The target is thiamine biosynthesis protein ThiS from Acinetobacter: MSEINIQIEAYGGVTRFLPAETIHLKVENPIQVEQVLNQLIKKHPQAEQAVSLCACAIGENIISRQNTIDLDCTLVLLSPVAGG

Starting nanobody, numbered sequentially along the chain: QVQLVESGGGLVQAGGSLRLSCAASGLTGTLDEMAWFRRAPGKEREFVAAIVVSRGKKYYADSVKGRFTISRDHAKNTVSLQMNSLRPEDTAVYYCAADVRERDSYTGRLEWIYYWGQGTRVTVSA

Here is the predicted structure of the unmutated complex.
Amino acid sequence: MSEINIQIEAYGGVTRFLPAETIHLKVENPIQVEQVLNQLIKKHPQAEQAVSLCACAIGENIISRQNTIDLDCTLVLLSPVAGG
Amino acid sequence: QVQLVESGGGLVQAGGSLRLSCAASGLTGTLDEMAWFRRAPGKEREFVAAIVVSRGKKYYADSVKGRFTISRDHAKNTVSLQMNSLRPEDTAVYYCAADVRERDSYTGRLEWIYYWGQGTRVTVSA
Repeated sequence: MSEINIQIEAYGGVTRFLPAETIHLKVENPIQVEQVLNQLIKKHPQAEQAVSLCACAIGENIISRQNTIDLDCTLVLLSPVAGG
Repeated sequence: QVQLVESGGGLVQAGGSLRLSCAASGLTGTLDEMAWFRRAPGKEREFVAAIVVSRGKKYYADSVKGRFTISRDHAKNTVSLQMNSLRPEDTAVYYCAADVRERDSYTGRLEWIYYWGQGTRVTVSA
């Protein structure tokens, strides 16, 4: 059973609730984006609401939380609007 | 106070192009990101494109990638959305949004404030 490393890169208001240093998550391969975010929230519970509102991207593409990740990558969190 | 004003919407034939602009005024803080959203009739608002100001990184919804380009004019605090190869399904009201990091004058703490424009209508006819 393989594992992959997911780097979390965050921008905007969500950064208020996450540590300043780079976040790496070692996760099973394959894994859904949603499950990566669940692990992030487990480590940083104060970020739950902000993370739940973020758009997710890999590379230049906005992706769904149901997307499957099967290789090392950077998962980007973009802080879209609260409400609205 | 911060205001976002969209412009450049209109009626265009399928296959045509439009360029939307979003001008930010009244900034008292740091612009962290700007984004475009759209709402088609009878549908939910969807993310179109974003630019992270500090790194210049750009992000696109799959439905527009390769056809739309987001860009920023730093000198004017404007962001643009160049929309090429337009299709009838691109018909929507397009909204500009900005994530601005401001220092709260009361608490002295940094706050992230989200601002929205009023929208500009784009209609793509067959």

The structures and outcomes here all come from computer prediction, with no binding assay behind them.

E33T, in the binder's CDR1, has a roughly neutral predicted influence on binding. Glu33 only grazes the target's Leu78 and Ser79, and threonine makes similarly faint contact with the target's Tyr11 and Ser79. Removing the charge seems to cost little, but the short replacement adds no real packing. The starting design remains the baseline.

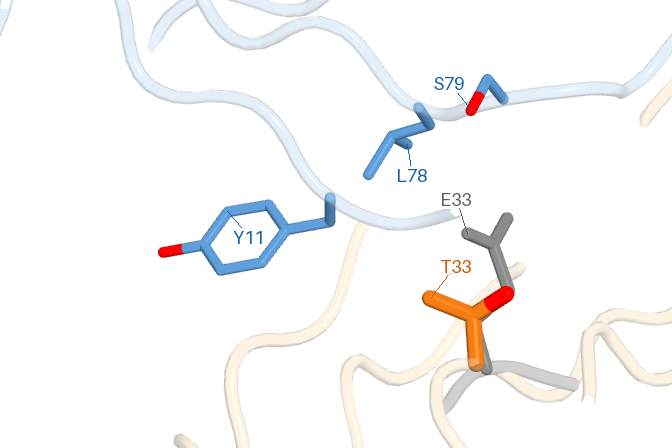
E33T near target Tyr11, Leu78 and Ser79, with the old side chain in gray, the new one in orange and target residues in blue. Here and below, any dashes link polar atoms that lie close in one sampled model; a bond that most other predictions lack is treated as absent in the text.

Change: K57I+Y59I, both in CDR2. Predicted effect on the binder's hold: far looser. Binder Lys57 forms a salt bridge with target Glu9, while binder Tyr59 lies against the target's Ala57, Glu60, Ile62, Val76 and Leu78. The variant cannot be placed reliably on the target. Isoleucine offers neither a charge nor a broad ring, and either loss could matter.

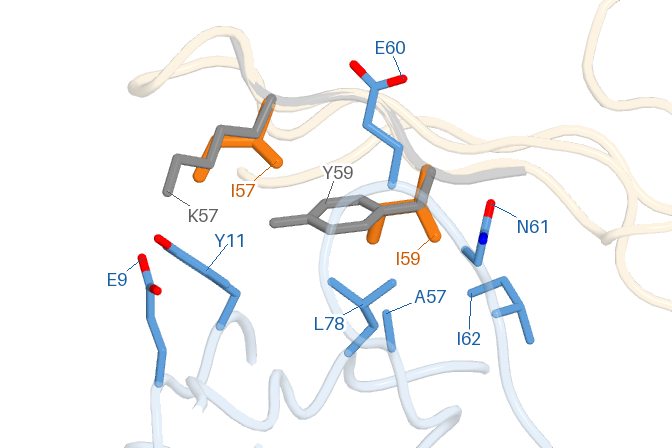
K57I+Y59I overlaid on the earlier pose, with target Glu9, Ala57, Glu60, Ile62 and Leu78.

Should W112N+Y114V be made in CDR3, recognition of the target is expected to deteriorate. Binder Trp112 covers target Gly12, Gly13 and Arg16 and hydrogen-bonds to the Gly12 backbone, while binder Tyr114 rests on target Ser79 and Pro80. No dependable pose emerges for the variant. Two smaller side chains probably cover less surface, though I can't divide the loss between them.

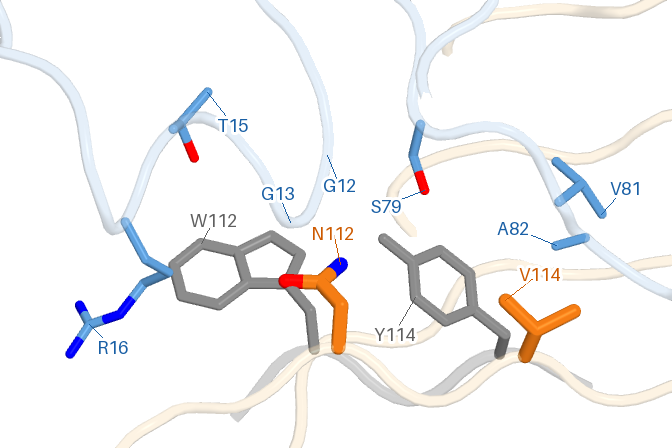
W112N+Y114V with target Gly12, Gly13, Arg16, Ser79 and Val81.

The way I read the prediction, D99L in CDR3 is a loss for binding. Binder Asp99 hydrogen-bonds to the backbone of target Gly13, which a leucine side chain cannot do. The new contacts are uncertain because the variant has no convincing placement, but a greasy group may be a poor neighbor for this polar stretch of backbone.

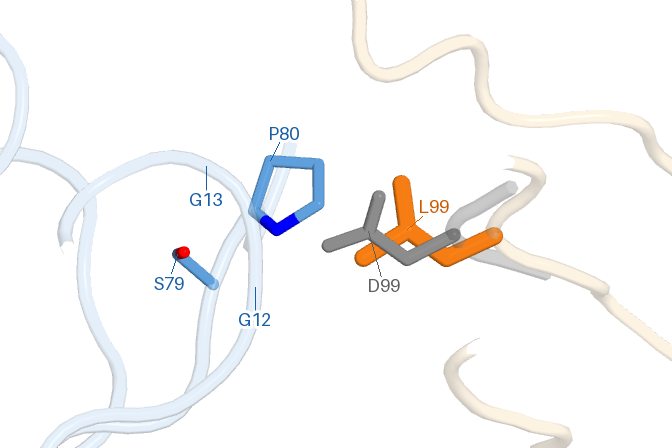
D99L beside target Gly12, Gly13, Ser79 and Pro80.

Owing to Y59F in CDR2, the modelled complex strengthens. Phenylalanine keeps the same target partners as tyrosine: Ala57, Glu60, Ile62, Val76 and Leu78. That patch is largely hydrophobic, so my inference is that it prefers a ring without a hydroxyl to bury. The gain comes even though binder Asp99 loses its hydrogen bond to target Gly13, so that bond is evidently dispensable here. Y59F joins the baseline.

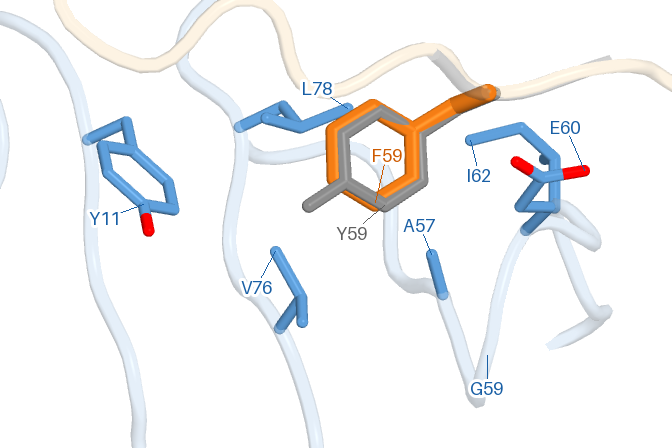
Y59F among target Ala57, Glu60, Ile62, Val76 and Leu78.

If F59K is tested, it is predicted to come out far behind the baseline. The binder ring that sits on target Ala57, Ile62, Val76 and Leu78 gives way to a flexible, charged chain, and no reliable binding geometry remains. Burying a charge in that patch would be costly, which likely compounds the lost packing.

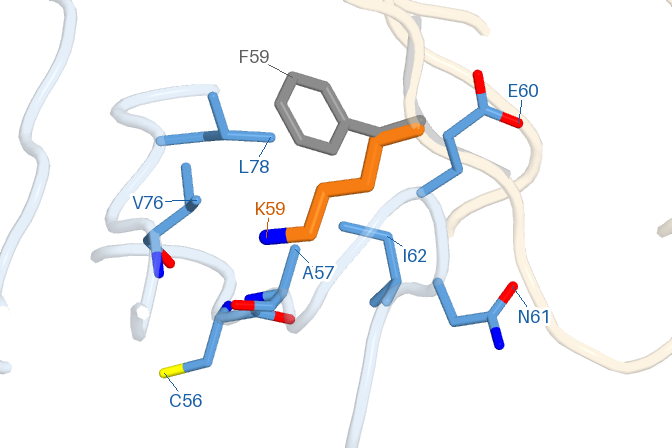
F59K overlaid on the earlier pose, with target Ala57, Glu60, Ile62, Val76 and Leu78.

K58Y+W112L, spanning CDR2 and CDR3, strongly disfavors binding in the prediction. Binder Lys58 only brushes target Glu60, whereas binder Trp112 lies across target Gly12, Gly13 and Arg16. I suspect the missing indole, since glycines expose backbone that a flat ring can cover well. However, the variant has no trustworthy pose, and the new tyrosine may contribute too.

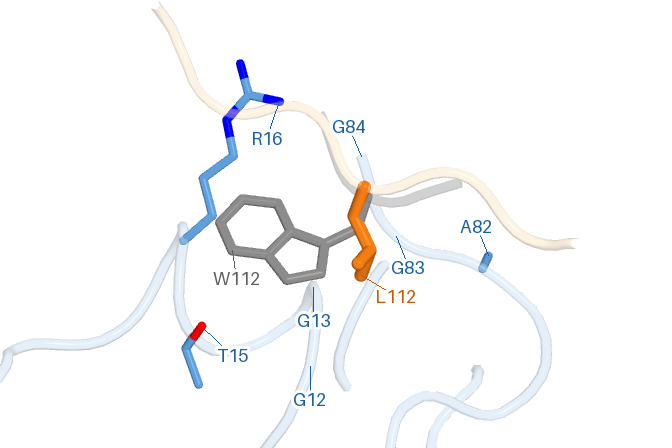
W112L overlaid on the earlier pose, with target Gly12, Gly13, Thr15 and Arg16.

Change: E33F+D99N, in CDR1 and CDR3. Computed effect on the binder's hold: looser. Binder Phe33 packs against target Tyr11, which the glutamate only skimmed. Binder Asn99 stays in marginal contact with target Gly12 and Gly13 and loses the aspartate's faint touch on Ser79. These contacts don't explain the decline, and neither mutation is tested alone.

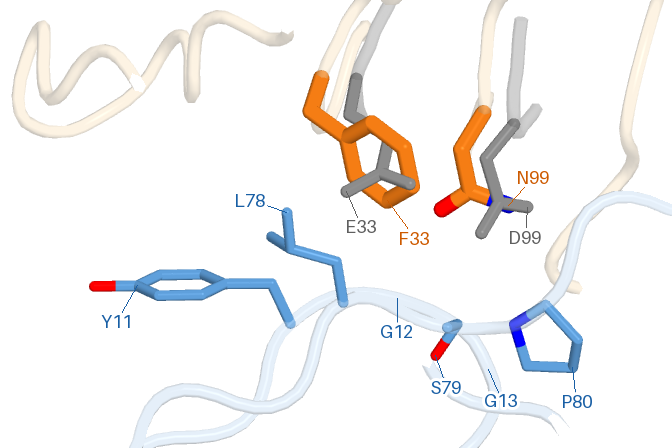
E33F+D99N with target Tyr11, Gly12, Gly13, Leu78 and Ser79.

Should R55W+E111D be made, predicted recognition of the target will suffer. In CDR2, Trp55 hardly reaches target Tyr11, just like the arginine it replaces. In CDR3, Asp111 makes a salt bridge with target Arg16, where Glu111 has no stable contact in the current baseline. The contacts leave this result unexplained, but they do show that gaining a salt bridge doesn't guarantee a better design.

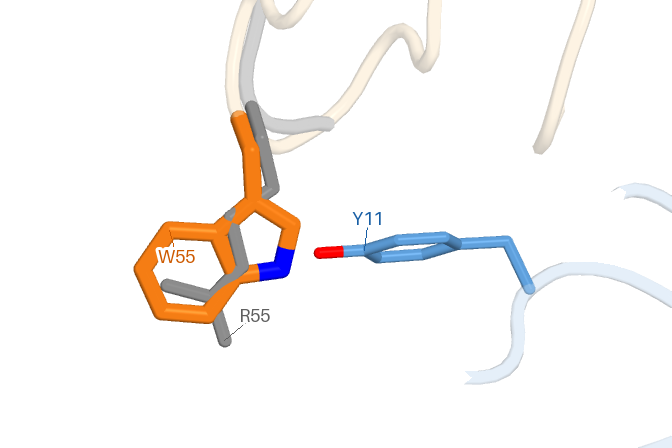
R55W next to target Tyr11.

As I see it, E33I is a predicted gain for binding. Binder Glu33 sits loosely near target Tyr11, Leu78, Ser79 and Pro80, whereas isoleucine settles against the Tyr11 ring. The hydrogen bond from binder Asp99 to target Gly13 also returns. Since threonine was neutral here, removing the charge is probably not enough, and the added hydrocarbon seems to matter. The baseline now carries E33I+Y59F.

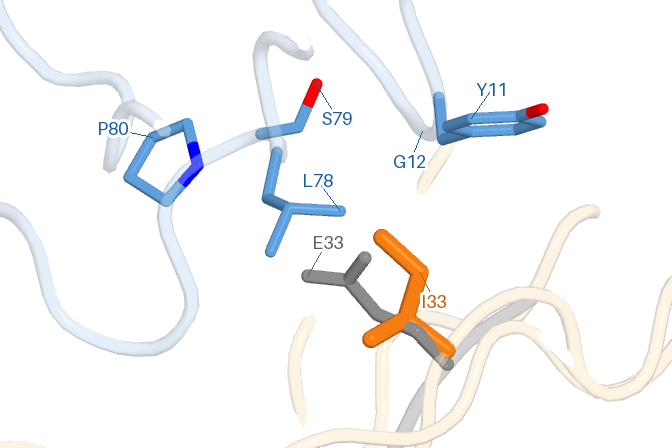
E33I with target Tyr11, Gly12, Leu78, Ser79 and Pro80.

Owing to K57Y+A97V, the modelled complex weakens sharply. In CDR2, position 57 trades its salt bridge with target Glu9 for packing against target Tyr11, which binder Arg55 now contacts as well. In CDR3, position 97 merely shifts a glancing contact from target Val81 to Pro80. The lost charge pair is my leading explanation, although the valine cannot be cleared.

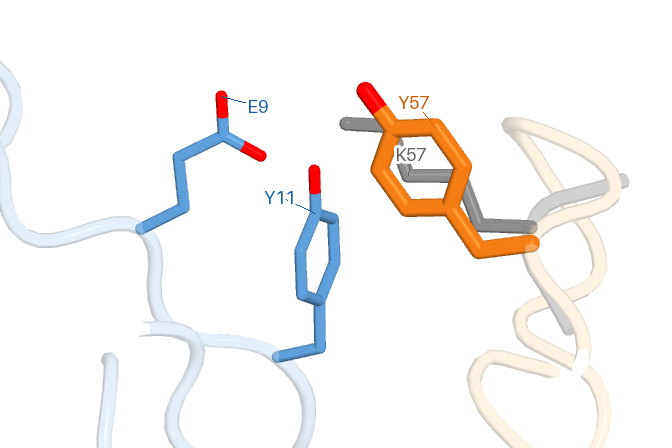
K57Y beside target Glu9 and Tyr11.

If W112S is tested, it is expected to trail the baseline. The binder's tryptophan spans target Gly12, Gly13 and Arg16, while serine only just reaches the two glycines. This single mutation isolates the position and supports the idea that the broad indole supplies useful packing.

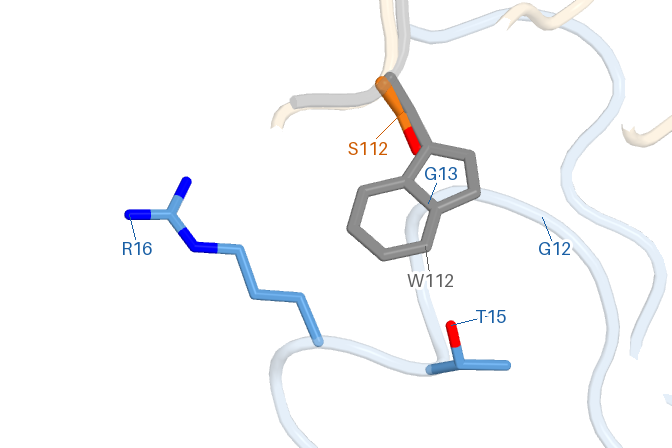
W112S with target Gly12, Gly13, Thr15 and Arg16.

D32N+V52L, in CDR1 and CDR2, heavily disfavors predicted binding. Binder Asp32 hydrogen-bonds to the backbone of target Gly12, but asparagine finds no lasting contact. Binder Leu52 meets target Tyr11 as valine did, and binder Arg55 joins it there. Meanwhile, binder Lys57 loses its bridge to target Glu9, and binder Asp99 its bond to target Gly13. Two mild-looking mutations thus appear to unsettle their neighbors, though either could be responsible.

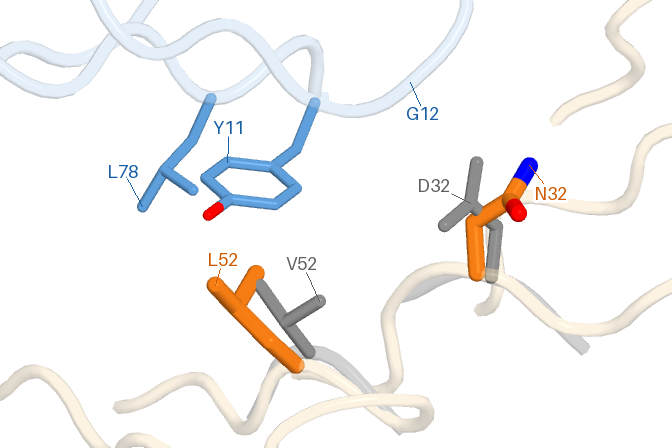
D32N+V52L near target Tyr11, Gly12 and Leu78.

Change: K58L+F59L, in CDR2. Expected effect on the binder's hold: much looser. Binder Lys58 has only a light contact with target Glu60 to lose, but binder Phe59 covers the patch around target Ile62, Val76 and Leu78. The variant cannot be positioned with confidence. Hydrophobicity alone may not substitute for the ring's shape, with the caveat that position 58 changes too.

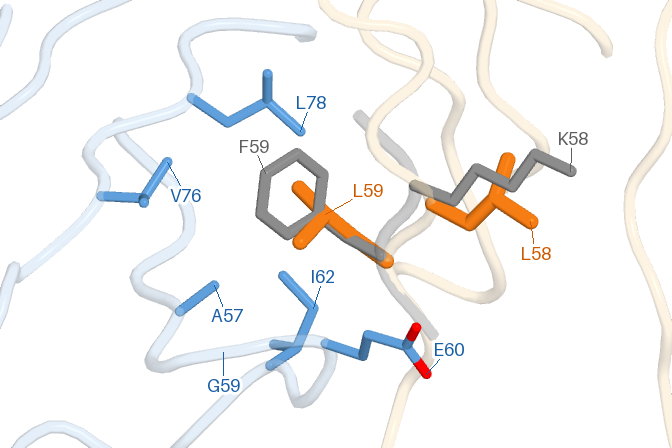
K58L+F59L with target Ala57, Glu60, Ile62, Val76 and Leu78.

Should K57H+A97I be made, recognition is predicted to deteriorate severely. Binder His57, shorter than lysine and mostly uncharged, replaces the salt bridge with slight contacts to target Glu9 and Tyr11. Binder Ile97 loses alanine's faint contact with target Val81, and binder Asp99 lets go of target Gly13. This again points to Lys57, but both variants that enlarge Ala97 also remove that lysine, so crowding at position 97 remains possible.

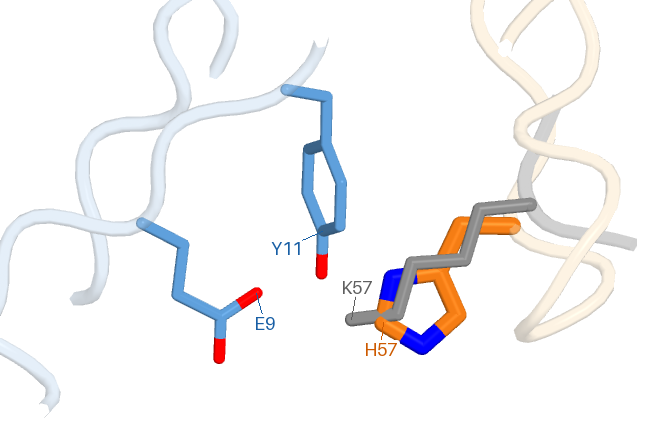
K57H beside target Glu9 and Tyr11.

To my eye, W112Q is a computed loss for binding. Glutamine still packs against target Gly13 but gives up the tryptophan's packing with Gly12 and Arg16. Elsewhere, binder Lys57 gains contact with target Tyr11, and binder Asp99 loses its bond to target Gly13. Even a fairly long polar side chain seems unable to stand in for the ring.

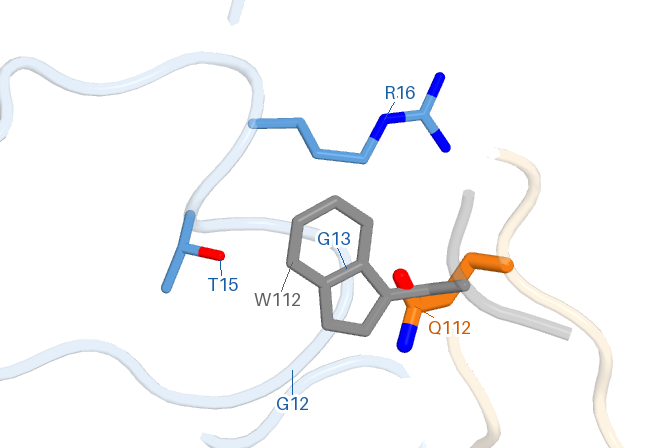
W112Q with target Gly12, Gly13, Thr15 and Arg16.

Owing to A50I+D99E, the predicted complex strengthens. In CDR2, Ala50 has no consistent target contact, while isoleucine reaches target Ile62 and Leu78. In CDR3, Glu99 keeps the aspartate's bond to the target Gly13 backbone, packs against Gly12 and adds a hydrogen bond to Ser79. Binder Ile33 also gains packing with target Leu78 and Ser79, as does binder Phe47 with target Ala55. Both mutations plausibly close gaps by adding reach while keeping their chemical character, but neither can be credited alone. Both are carried forward.

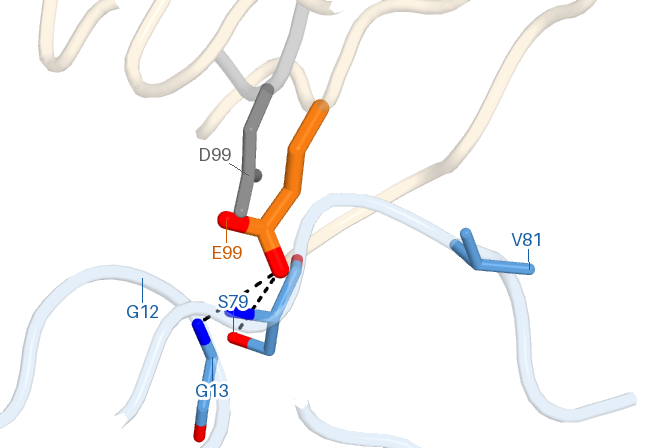
D99E with target Gly12, Gly13, Ser79 and Val81.

The best design overall is E33I+A50I+Y59F+D99E, which is predicted to bind far better than the start and has a confidently modelled interface.

Its sequence is: QVQLVESGGGLVQAGGSLRLSCAASGLTGTLDIMAWFRRAPGKEREFVAIIVVSRGKKFYADSVKGRFTISRDHAKNTVSLQMNSLRPEDTAVYYCAAEVRERDSYTGRLEWIYYWGQGTRVTVSA

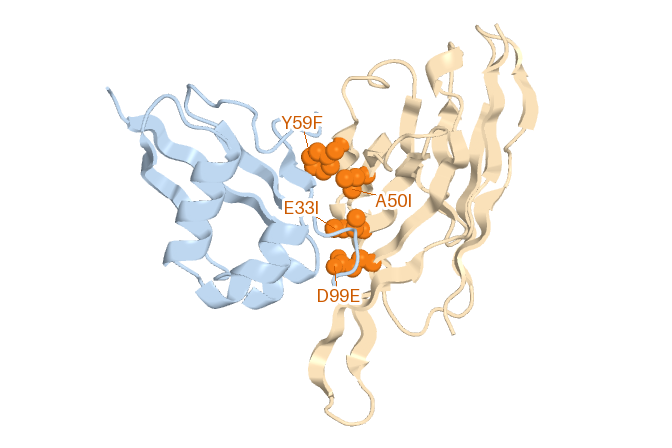
The final complex, with the target in pale blue, the binder in pale orange and the side chains of E33I+A50I+Y59F+D99E as orange spheres.

For this target, the predictions favor well-fitted hydrophobic cover over its Tyr11, Ile62, Val76 and Leu78. On the binder, that means phenylalanine at 59, isoleucines at 33 and 50, and the original valine at 52. Around that core, they favor binder Lys57 paired with target Glu9, binder Glu99 bonding to target Gly13 and Ser79, and binder Trp112 lying over target Gly12, Gly13 and Arg16.

The modelled interface also uses the binder's framework: Tyr60 pairs backbone to backbone with target Glu60 and Ile62, and Lys65 bonds to target Asn61. Binder Phe37, Phe47, Tyr114 and Trp116 gather around target Pro80 and Val81, and binder Glu111 pairs with target Arg16, though none of these positions is mutated alone.

The predictions argue against lysine at binder position 59, leucine at 99 and smaller polar residues at 112. Judging only from paired mutations, I would also avoid aliphatic residues at 59, removing the charge at 57, enlarging Ala97 or disturbing Asp32 and Val52. Added packing looks most useful when the binder's existing rings and its salt bridge to target Glu9 stay in place.